Reading the interface between a minibinder and a DUF3022 protein

The target, a DUF3022 domain-containing protein from Burkholderiaceae: MPRARRPPRAGSGRAMTLPTDLPQRLVEIEHLLSDCFASPSTTVLHVDDSSGRLTIQVSWVAARAASSLLEARCALNLVFEPNVLRRYGRLDAAARARVRERLAALARQTVDAARPVEGGEADACNATLPVTDALLDDALRGG

The starting binder, 64 residues long: MNISYGINIYEYPSRKYGGEIRYLAQVVKKVGDKEKILENYADITFDELKIVIEEHLKRFKELQ

Predicted complex (target, then binder):
């Protein structure tokens, strides 16, 4: 008769389930983006490019997509330098929260800066935010 | 200064569609080493991807 292992105790300082859980770290960032850009059409996804860079994308419906059979979307792309998600995952929970707070602020700034003021309407609004070691360093300095 | 146009295509199991294979298509303009996304299509099917490719190839030819 097989017996399932007892789950690790919550609140342990060395939580045995936490060393480098990259899928959970990825979901944390996806949830952050979903919250930043909440709407009925909002979706999040992630993909890797051929160079090994991870992109996490949040997107929502663009008002100007009427000329195509398909609905074009506004998007923000977080493009991670190699190993940056892994470095984020090695941070403790408080440090990860500080990084997420900084990411949320930068994400909004990046989208706002990409929208043309003259357009007024939701024109093409595709933006990219590089997530770099420098970004993490800056977020952790508290500066 | 070199200007080119293209489409970046990614295949992934879509969480929104229960793990079905879907596509992300990004229509891009490259100026030198910089890339700007002109249009973004997420969670599209393979048949929809074909439409995106056909439409934008026509546009690229008109830009020539």

The site spans several target strands, a loop from Leu69 to Arg73, and a helix carrying Glu30. The binder's first strand lays Tyr10 and Tyr12 around target Val47, its second offers Gln26 to target Asn77, and its third runs beside the target loop. The binder's helix reaches target Leu70.

All structures and binding outcomes here come from prediction, and none has been measured. Each step makes one or two swaps in the binder and is judged against the reference, the best design so far.

Step 1. With Tyr12→Phe and Glu48→Lys, binding is expected to increase over the starting design. Phe12 covers target Leu45 and Val47 just as the tyrosine does. On the binder's helix, Lys48 keeps the contact with target Leu70 and adds a hydrogen bond to its backbone, a natural job for an amino group. This step alone cannot divide the credit, and both swaps are carried forward.

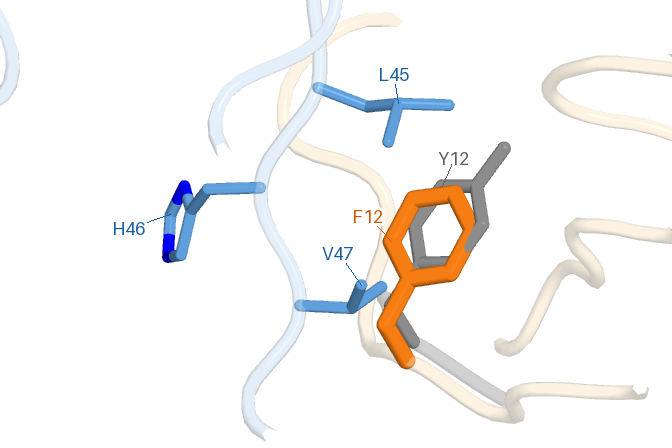
Tyr12→Phe beside target Leu45, His46 and Val47, with the old side chain gray, the new one orange and target residues blue. Throughout, dashed lines are the polar contacts of just the one model drawn; the text follows the consensus of the predictions, so the two can differ.

Step 2. Predicted binding after Asn40→Glu is greatly reduced. Asn40, on the binder's third strand, hydrogen-bonds to target Gln57, rests on Ala75 and pairs backbone to backbone with Arg73. The variant cannot be placed reliably on the target. Glutamate is longer, charged and lacks the amide's donor group, which may suit this spot poorly.

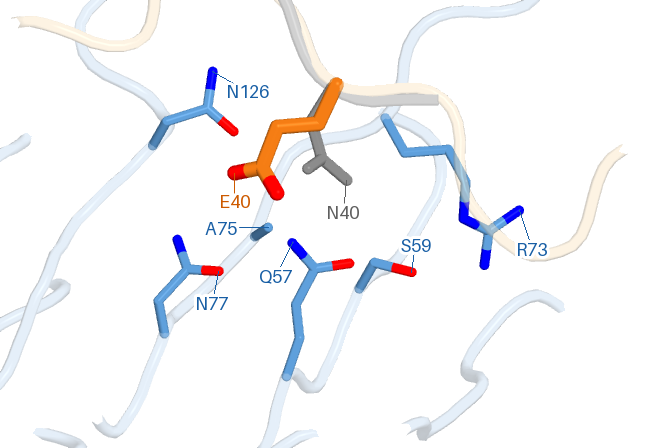
Asn40→Glu, laid onto the earlier pose, near target Gln57, Arg73 and Ala75.

Step 3. Tyr41→Arg is worth a look, because it severely impairs modelled binding. The third-strand tyrosine lies against target Leu70, Glu71 and Ala72, whereas the arginine variant finds no dependable binding position. A flexible, charged chain probably cannot replace the broad ring against this loop.

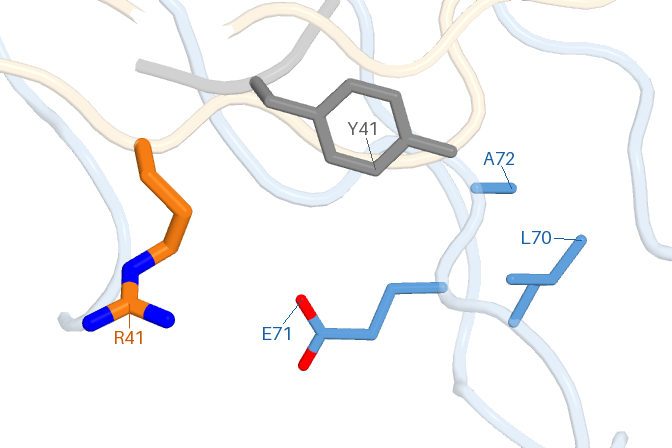
Tyr41→Arg with target Leu70, Glu71 and Ala72.

Step 4. Carrying Lys29→Asn, the binder is predicted to be weaker than the reference. Lys29 reaches from the second strand to form a salt bridge with target Glu121, while the short, neutral asparagine holds no lasting contact. A new bridge between binder Lys36 and target Asp123 apparently does not make up the loss.

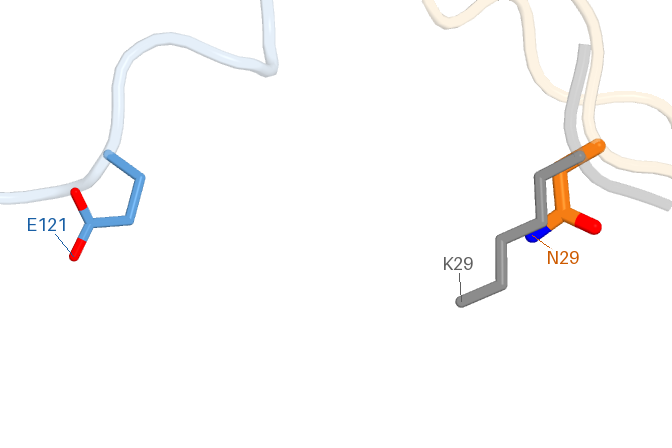
Lys29→Asn with target Glu121.

Step 5. Applied to the reference, Ile37→Asn disfavors computed binding. This third-strand position stays against target Asn126 and gains a hydrogen bond to Asn77. Binder Leu38 and Asn40 also gain hydrogen bonds to target Asn126, and binder Leu24 meets target Gln57. These added contacts do not explain the decline, though stripping water from polar groups can cost more than their new bonds repay.

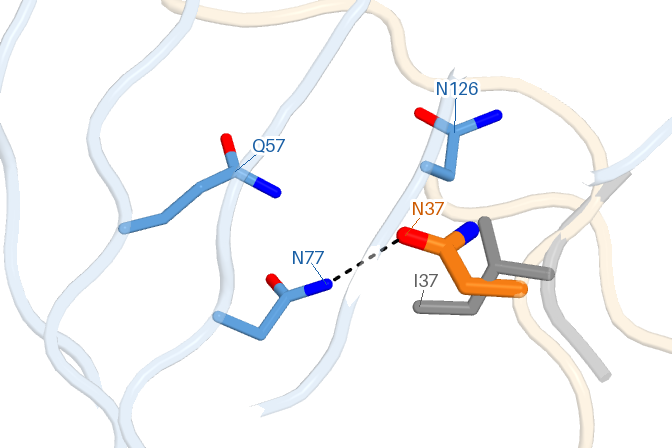
Ile37→Asn among target Gln57, Asn77 and Asn126.

Step 6. Once Ile51→Trp is made, binding is expected to stay about level with the reference. Either side chain leans from the binder's helix onto target Leu70. The larger ring finds no additional partner, so its bulk seems tolerated without being useful, and Ile51 stays.

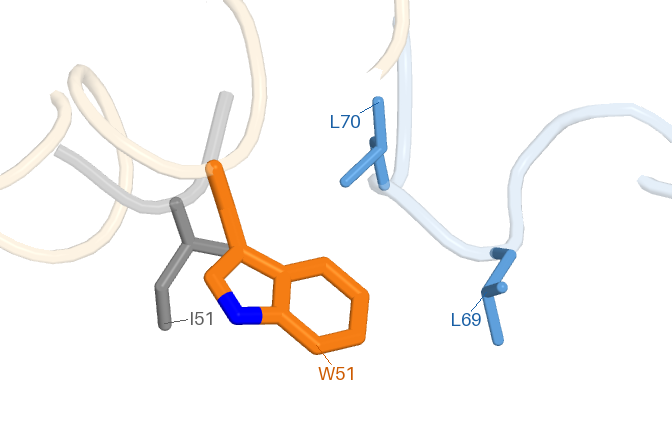
Ile51→Trp beside target Leu69 and Leu70.

Step 7. Predicted binding after Ala42→Ser is improved. The third-strand alanine only grazes target Thr43, Leu45, Gln57, Ser59 and Arg73. Serine hydrogen-bonds to Gln57 and Ser59, suggesting that a hydroxyl satisfies these polar neighbours while taking little extra room. Binder Lys16 also settles against target Thr43. Ser42 joins the reference.

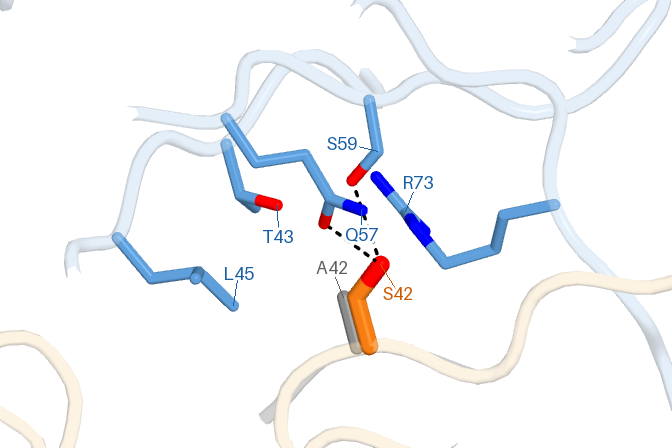
Ala42→Ser among target Thr43, Leu45, Gln57, Ser59 and Arg73.

Step 8. The pair Glu39→Gln and Tyr41→Leu deserves a look, because it badly impairs predicted binding. Binder Glu39 only brushes target Ala72 and Asn126, while Tyr41 lies along the target loop. With both replaced, no trustworthy complex emerges. Step 3 makes the lost ring the likelier cause, but neither swap is tested alone.

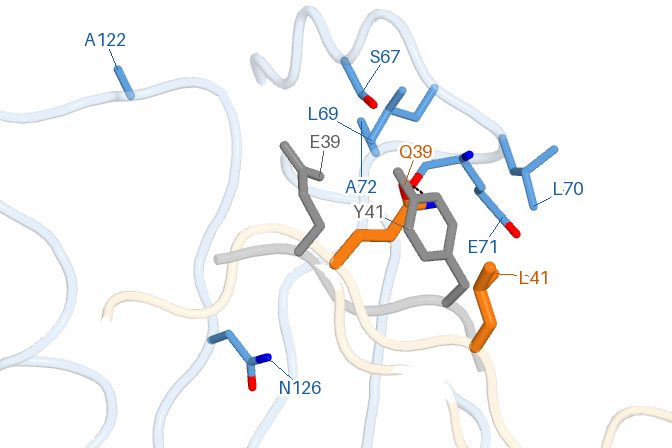
Tyr41→Leu and Glu39→Gln with target Leu70, Glu71, Ala72 and Asn126.

Step 9. Carrying Arg15→Tyr and Gln26→Lys, the binder is expected to hold more weakly than the reference. Binder loop residue Arg15 forms a salt bridge with target Glu30, and tyrosine puts nothing stable in its place. Lys26 preserves the hydrogen bond to target Asn77, while binder Leu24 and Ile37 gain contacts with target Gln57 and Asp123, respectively. The lost charge pair is a plausible cause, though Lys26 may contribute.

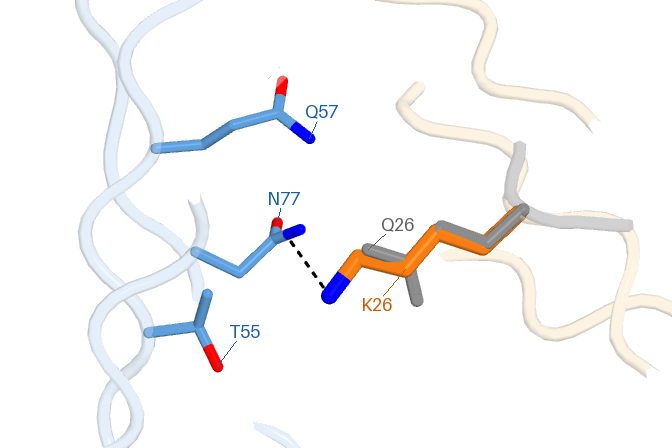
Gln26→Lys near target Thr55, Gln57 and Asn77.

Step 10. Applied together, Asn40→Tyr and Arg59→Gln strongly disfavor modelled binding. Arg59, on the binder's helix, has no regular partner in this reference, whereas Asn40 engages target Gln57, Arg73 and Ala75. The variant's placement is uncertain, as in step 2, and a ring too large for the asparagine's space is the simplest reading.

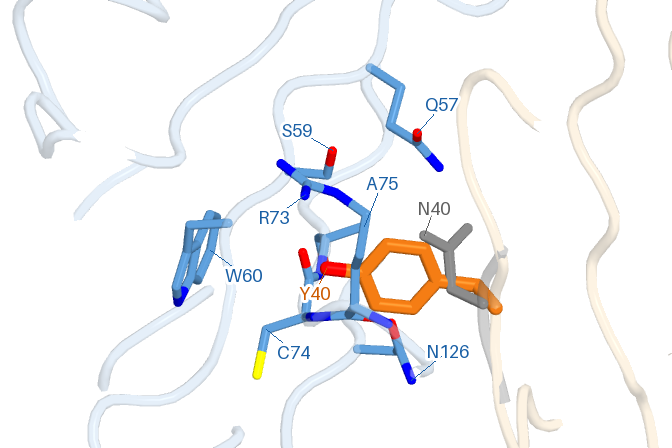
Asn40→Tyr, laid onto the earlier pose, near target Gln57, Ser59, Arg73 and Ala75.

Step 11. With Phe12→Tyr, binding is expected to remain roughly where it is. Both rings cover target Leu45 and Val47, so the hydroxyl appears to matter little on this hydrophobic patch. Because this reverses half of step 1, it points to Lys48 as the likelier source of that gain. The reference keeps Phe12.

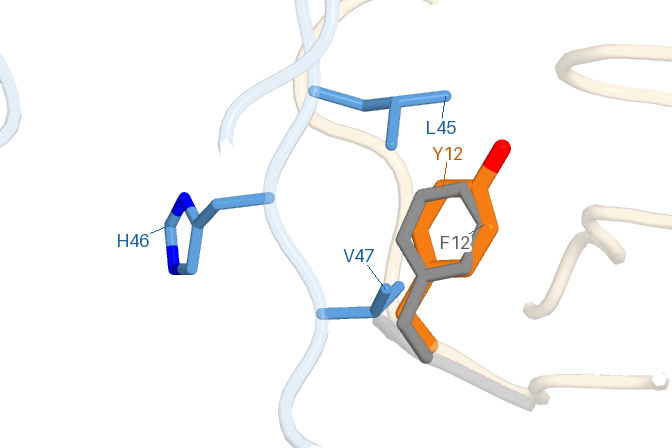
Phe12→Tyr beside target Leu45, His46 and Val47.

Step 12. Computed binding after Phe12→Ala and Ser42→Lys is sharply reduced. The swaps remove both the ring over target Leu45 and Val47 and the hydroxyl serving target Gln57 and Ser59, leaving no convincing docked arrangement. Lost hydrophobic cover, crowding by the long lysine, or both could be responsible.

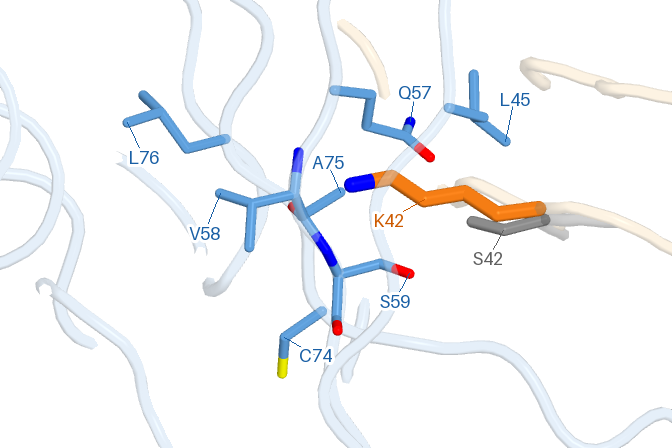
Ser42→Lys, laid onto the earlier pose, among target Leu45, Gln57, Ser59 and Ala75.

Step 13. Leu38→Tyr with Tyr41→Gln merits attention, because the pair is predicted to impair binding greatly. Binder Leu38 only skims target Ala122 and Asn126, so it has less to lose than Tyr41 on the target loop. The variant has no well-defined position, echoing the earlier losses of that ring, although Tyr38 could add trouble of its own.

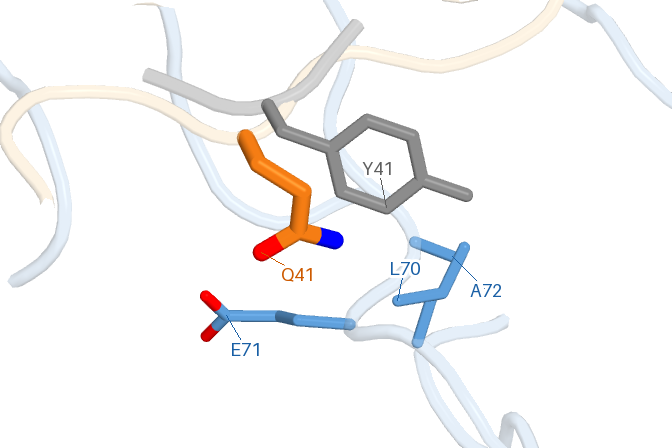
Tyr41→Gln with target Leu70, Glu71 and Ala72.

Step 14. Carrying Asp43→Val, the binder is predicted to be far weaker than the reference. Third-strand Asp43 hydrogen-bonds to target Thr43 in the starting design, but by now merely brushes Leu45. Even so, the valine variant cannot be docked with confidence. The contacts do not explain this; perhaps the aspartate supports the binder's own local shape.

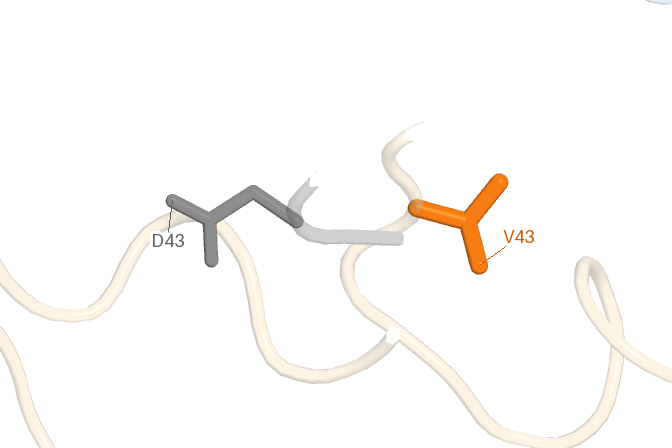
Asp43→Val, laid onto the earlier pose, with no target residue close enough to draw.

Step 15. Applied to the reference, Lys16→Tyr and Ser42→Glu heavily disfavor predicted binding. Binder loop residue Lys16 rests on target Thr43, and Ser42 bonds to target Gln57 and Ser59. Without them, the binding geometry is unresolved. As in step 12, a long, charged residue may not fit where serine does, but a second swap again clouds the cause.

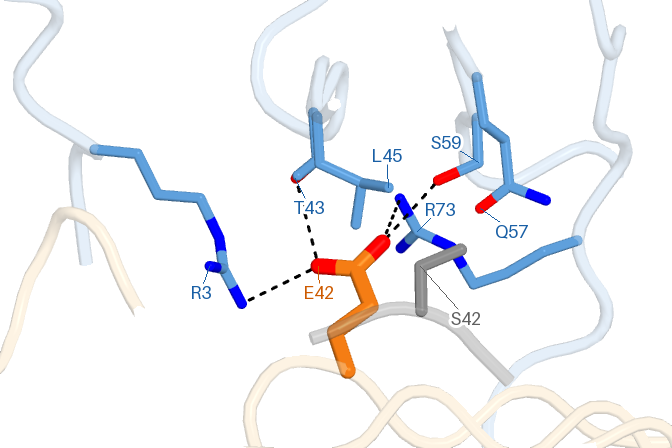
Ser42→Glu near target Thr43, Leu45, Gln57, Ser59 and Arg73.

Step 16. Once Tyr41→Trp and Glu55→Pro are made, binding is expected to fall far below the reference. Trp41 keeps target Ala72 but loses Leu70 and Glu71, and Pro55 gives up the glutamate's contact with Leu70. Proline also tends to disrupt helices, so either swap could loosen the hold on the loop. Binder Lys29 regains its salt bridge with target Glu121 without rescuing the design.

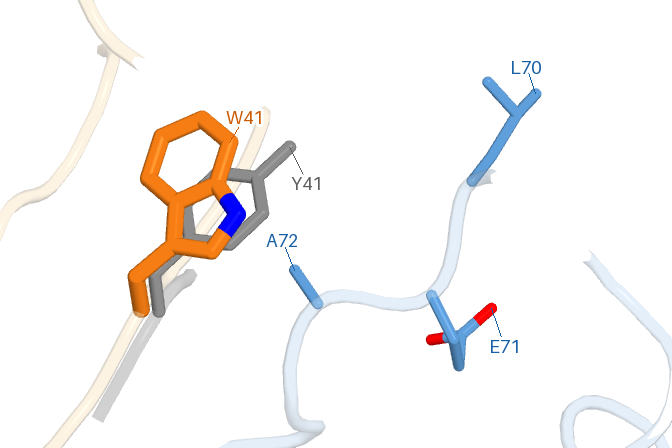
Tyr41→Trp with target Leu70, Glu71 and Ala72.

Step 17. Modelled binding after Phe12→Ala and Gln26→His is much reduced. Ala12 loses target Leu45 and Val47 and scarcely reaches His46, while His26 hydrogen-bonds to target Gln57 instead of Asn77. Binder Leu24 also meets Gln57, and binder Lys16 leaves target Thr43. Uncovering the hydrophobic patch would fit step 12 too, but Ala12 is never tried alone.

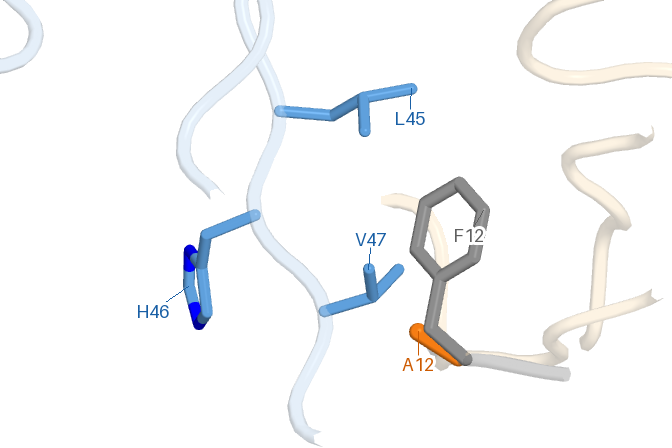
Phe12→Ala beside target Leu45, His46 and Val47.

Step 18. Glu39→Tyr is worth a look, because it improves predicted binding. Where the third-strand glutamate makes only glancing contact, tyrosine lies against target Leu69 and Ala72, nonpolar side chains that plausibly prefer a ring to a carboxylate. Target Leu69 also gains a backbone hydrogen bond with binder Tyr41 and contact with binder Arg59. Tyr39 joins the reference.

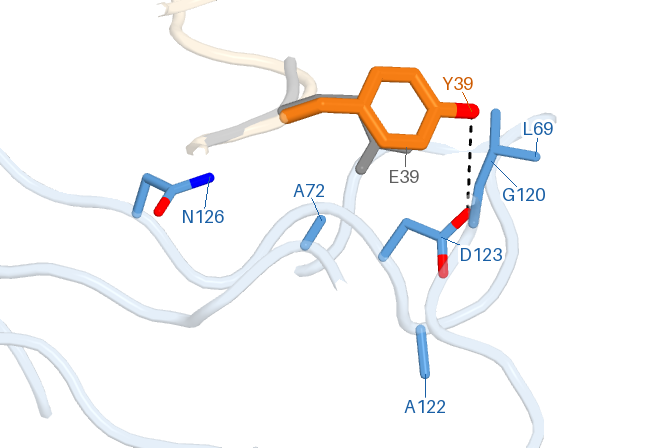
Glu39→Tyr near target Leu69, Ala72 and Asn126.

Step 19. Carrying Arg15→Ser and Tyr41→Trp, the binder is expected to be much weaker than the reference. Ser15 loses the salt bridge with target Glu30. Trp41 leaves target Glu71, yet touches Leu69, Leu70 and Ala72 and hydrogen-bonds to the backbone of both leucines. The missing bridge may matter, as in step 9, but the contacts alone do not account for so large a drop. Neither swap is kept.

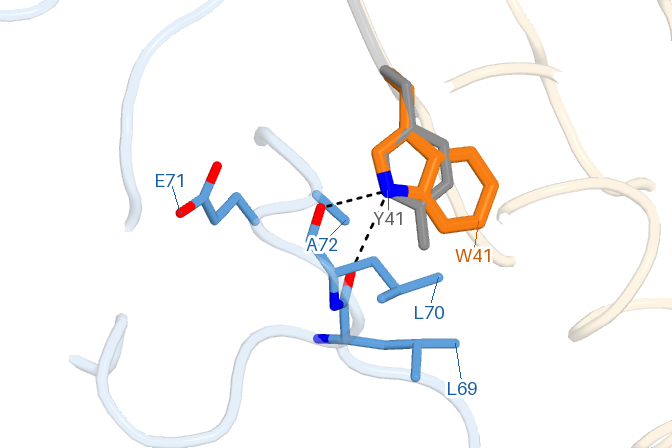
Tyr41→Trp with target Leu69, Leu70, Glu71 and Ala72.

The best design is the one from step 18. It carries Tyr12→Phe, Glu39→Tyr, Ala42→Ser and Glu48→Lys, has a confidently modelled interface, and is predicted to bind far better than the start.

Its sequence: MNISYGINIYEFPSRKYGGEIRYLAQVVKKVGDKEKILYNYSDITFDKLKIVIEEHLKRFKELQ

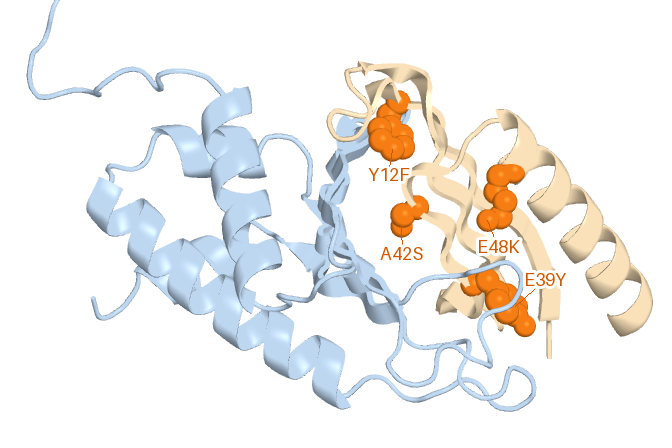
The whole final complex, with the target pale blue, the binder pale orange and side chains that differ from the start as orange spheres.

The predictions favor a binder whose third strand fits this target closely. That means tyrosine at binder position 39 against target Leu69 and Ala72, asparagine at 40 for target Gln57, tyrosine at 41 along the target loop, and a small hydroxyl at 42 for target Gln57 and Ser59. They also favor keeping binder Lys29, Ile37 and Asp43, although contacts do not explain the last two.

Around that core, the evidence comes mostly from paired swaps and is less direct. It favors phenylalanine or tyrosine at binder position 12 over target Leu45 and Val47, arginine at 15 opposite target Glu30, glutamine at 26 for target Asn77, and lysine at 48 for the backbone of target Leu70.

The predictions argue against larger or charged residues at binder positions 40 and 42, against replacing Tyr41, and more tentatively against proline in the helix. Extra bulk at position 51 earns nothing, and extra hydrogen bonds are no guarantee of a gain. The clearest predicted gains come where a side chain that hardly reaches the target is replaced by one matching the chemistry beside it.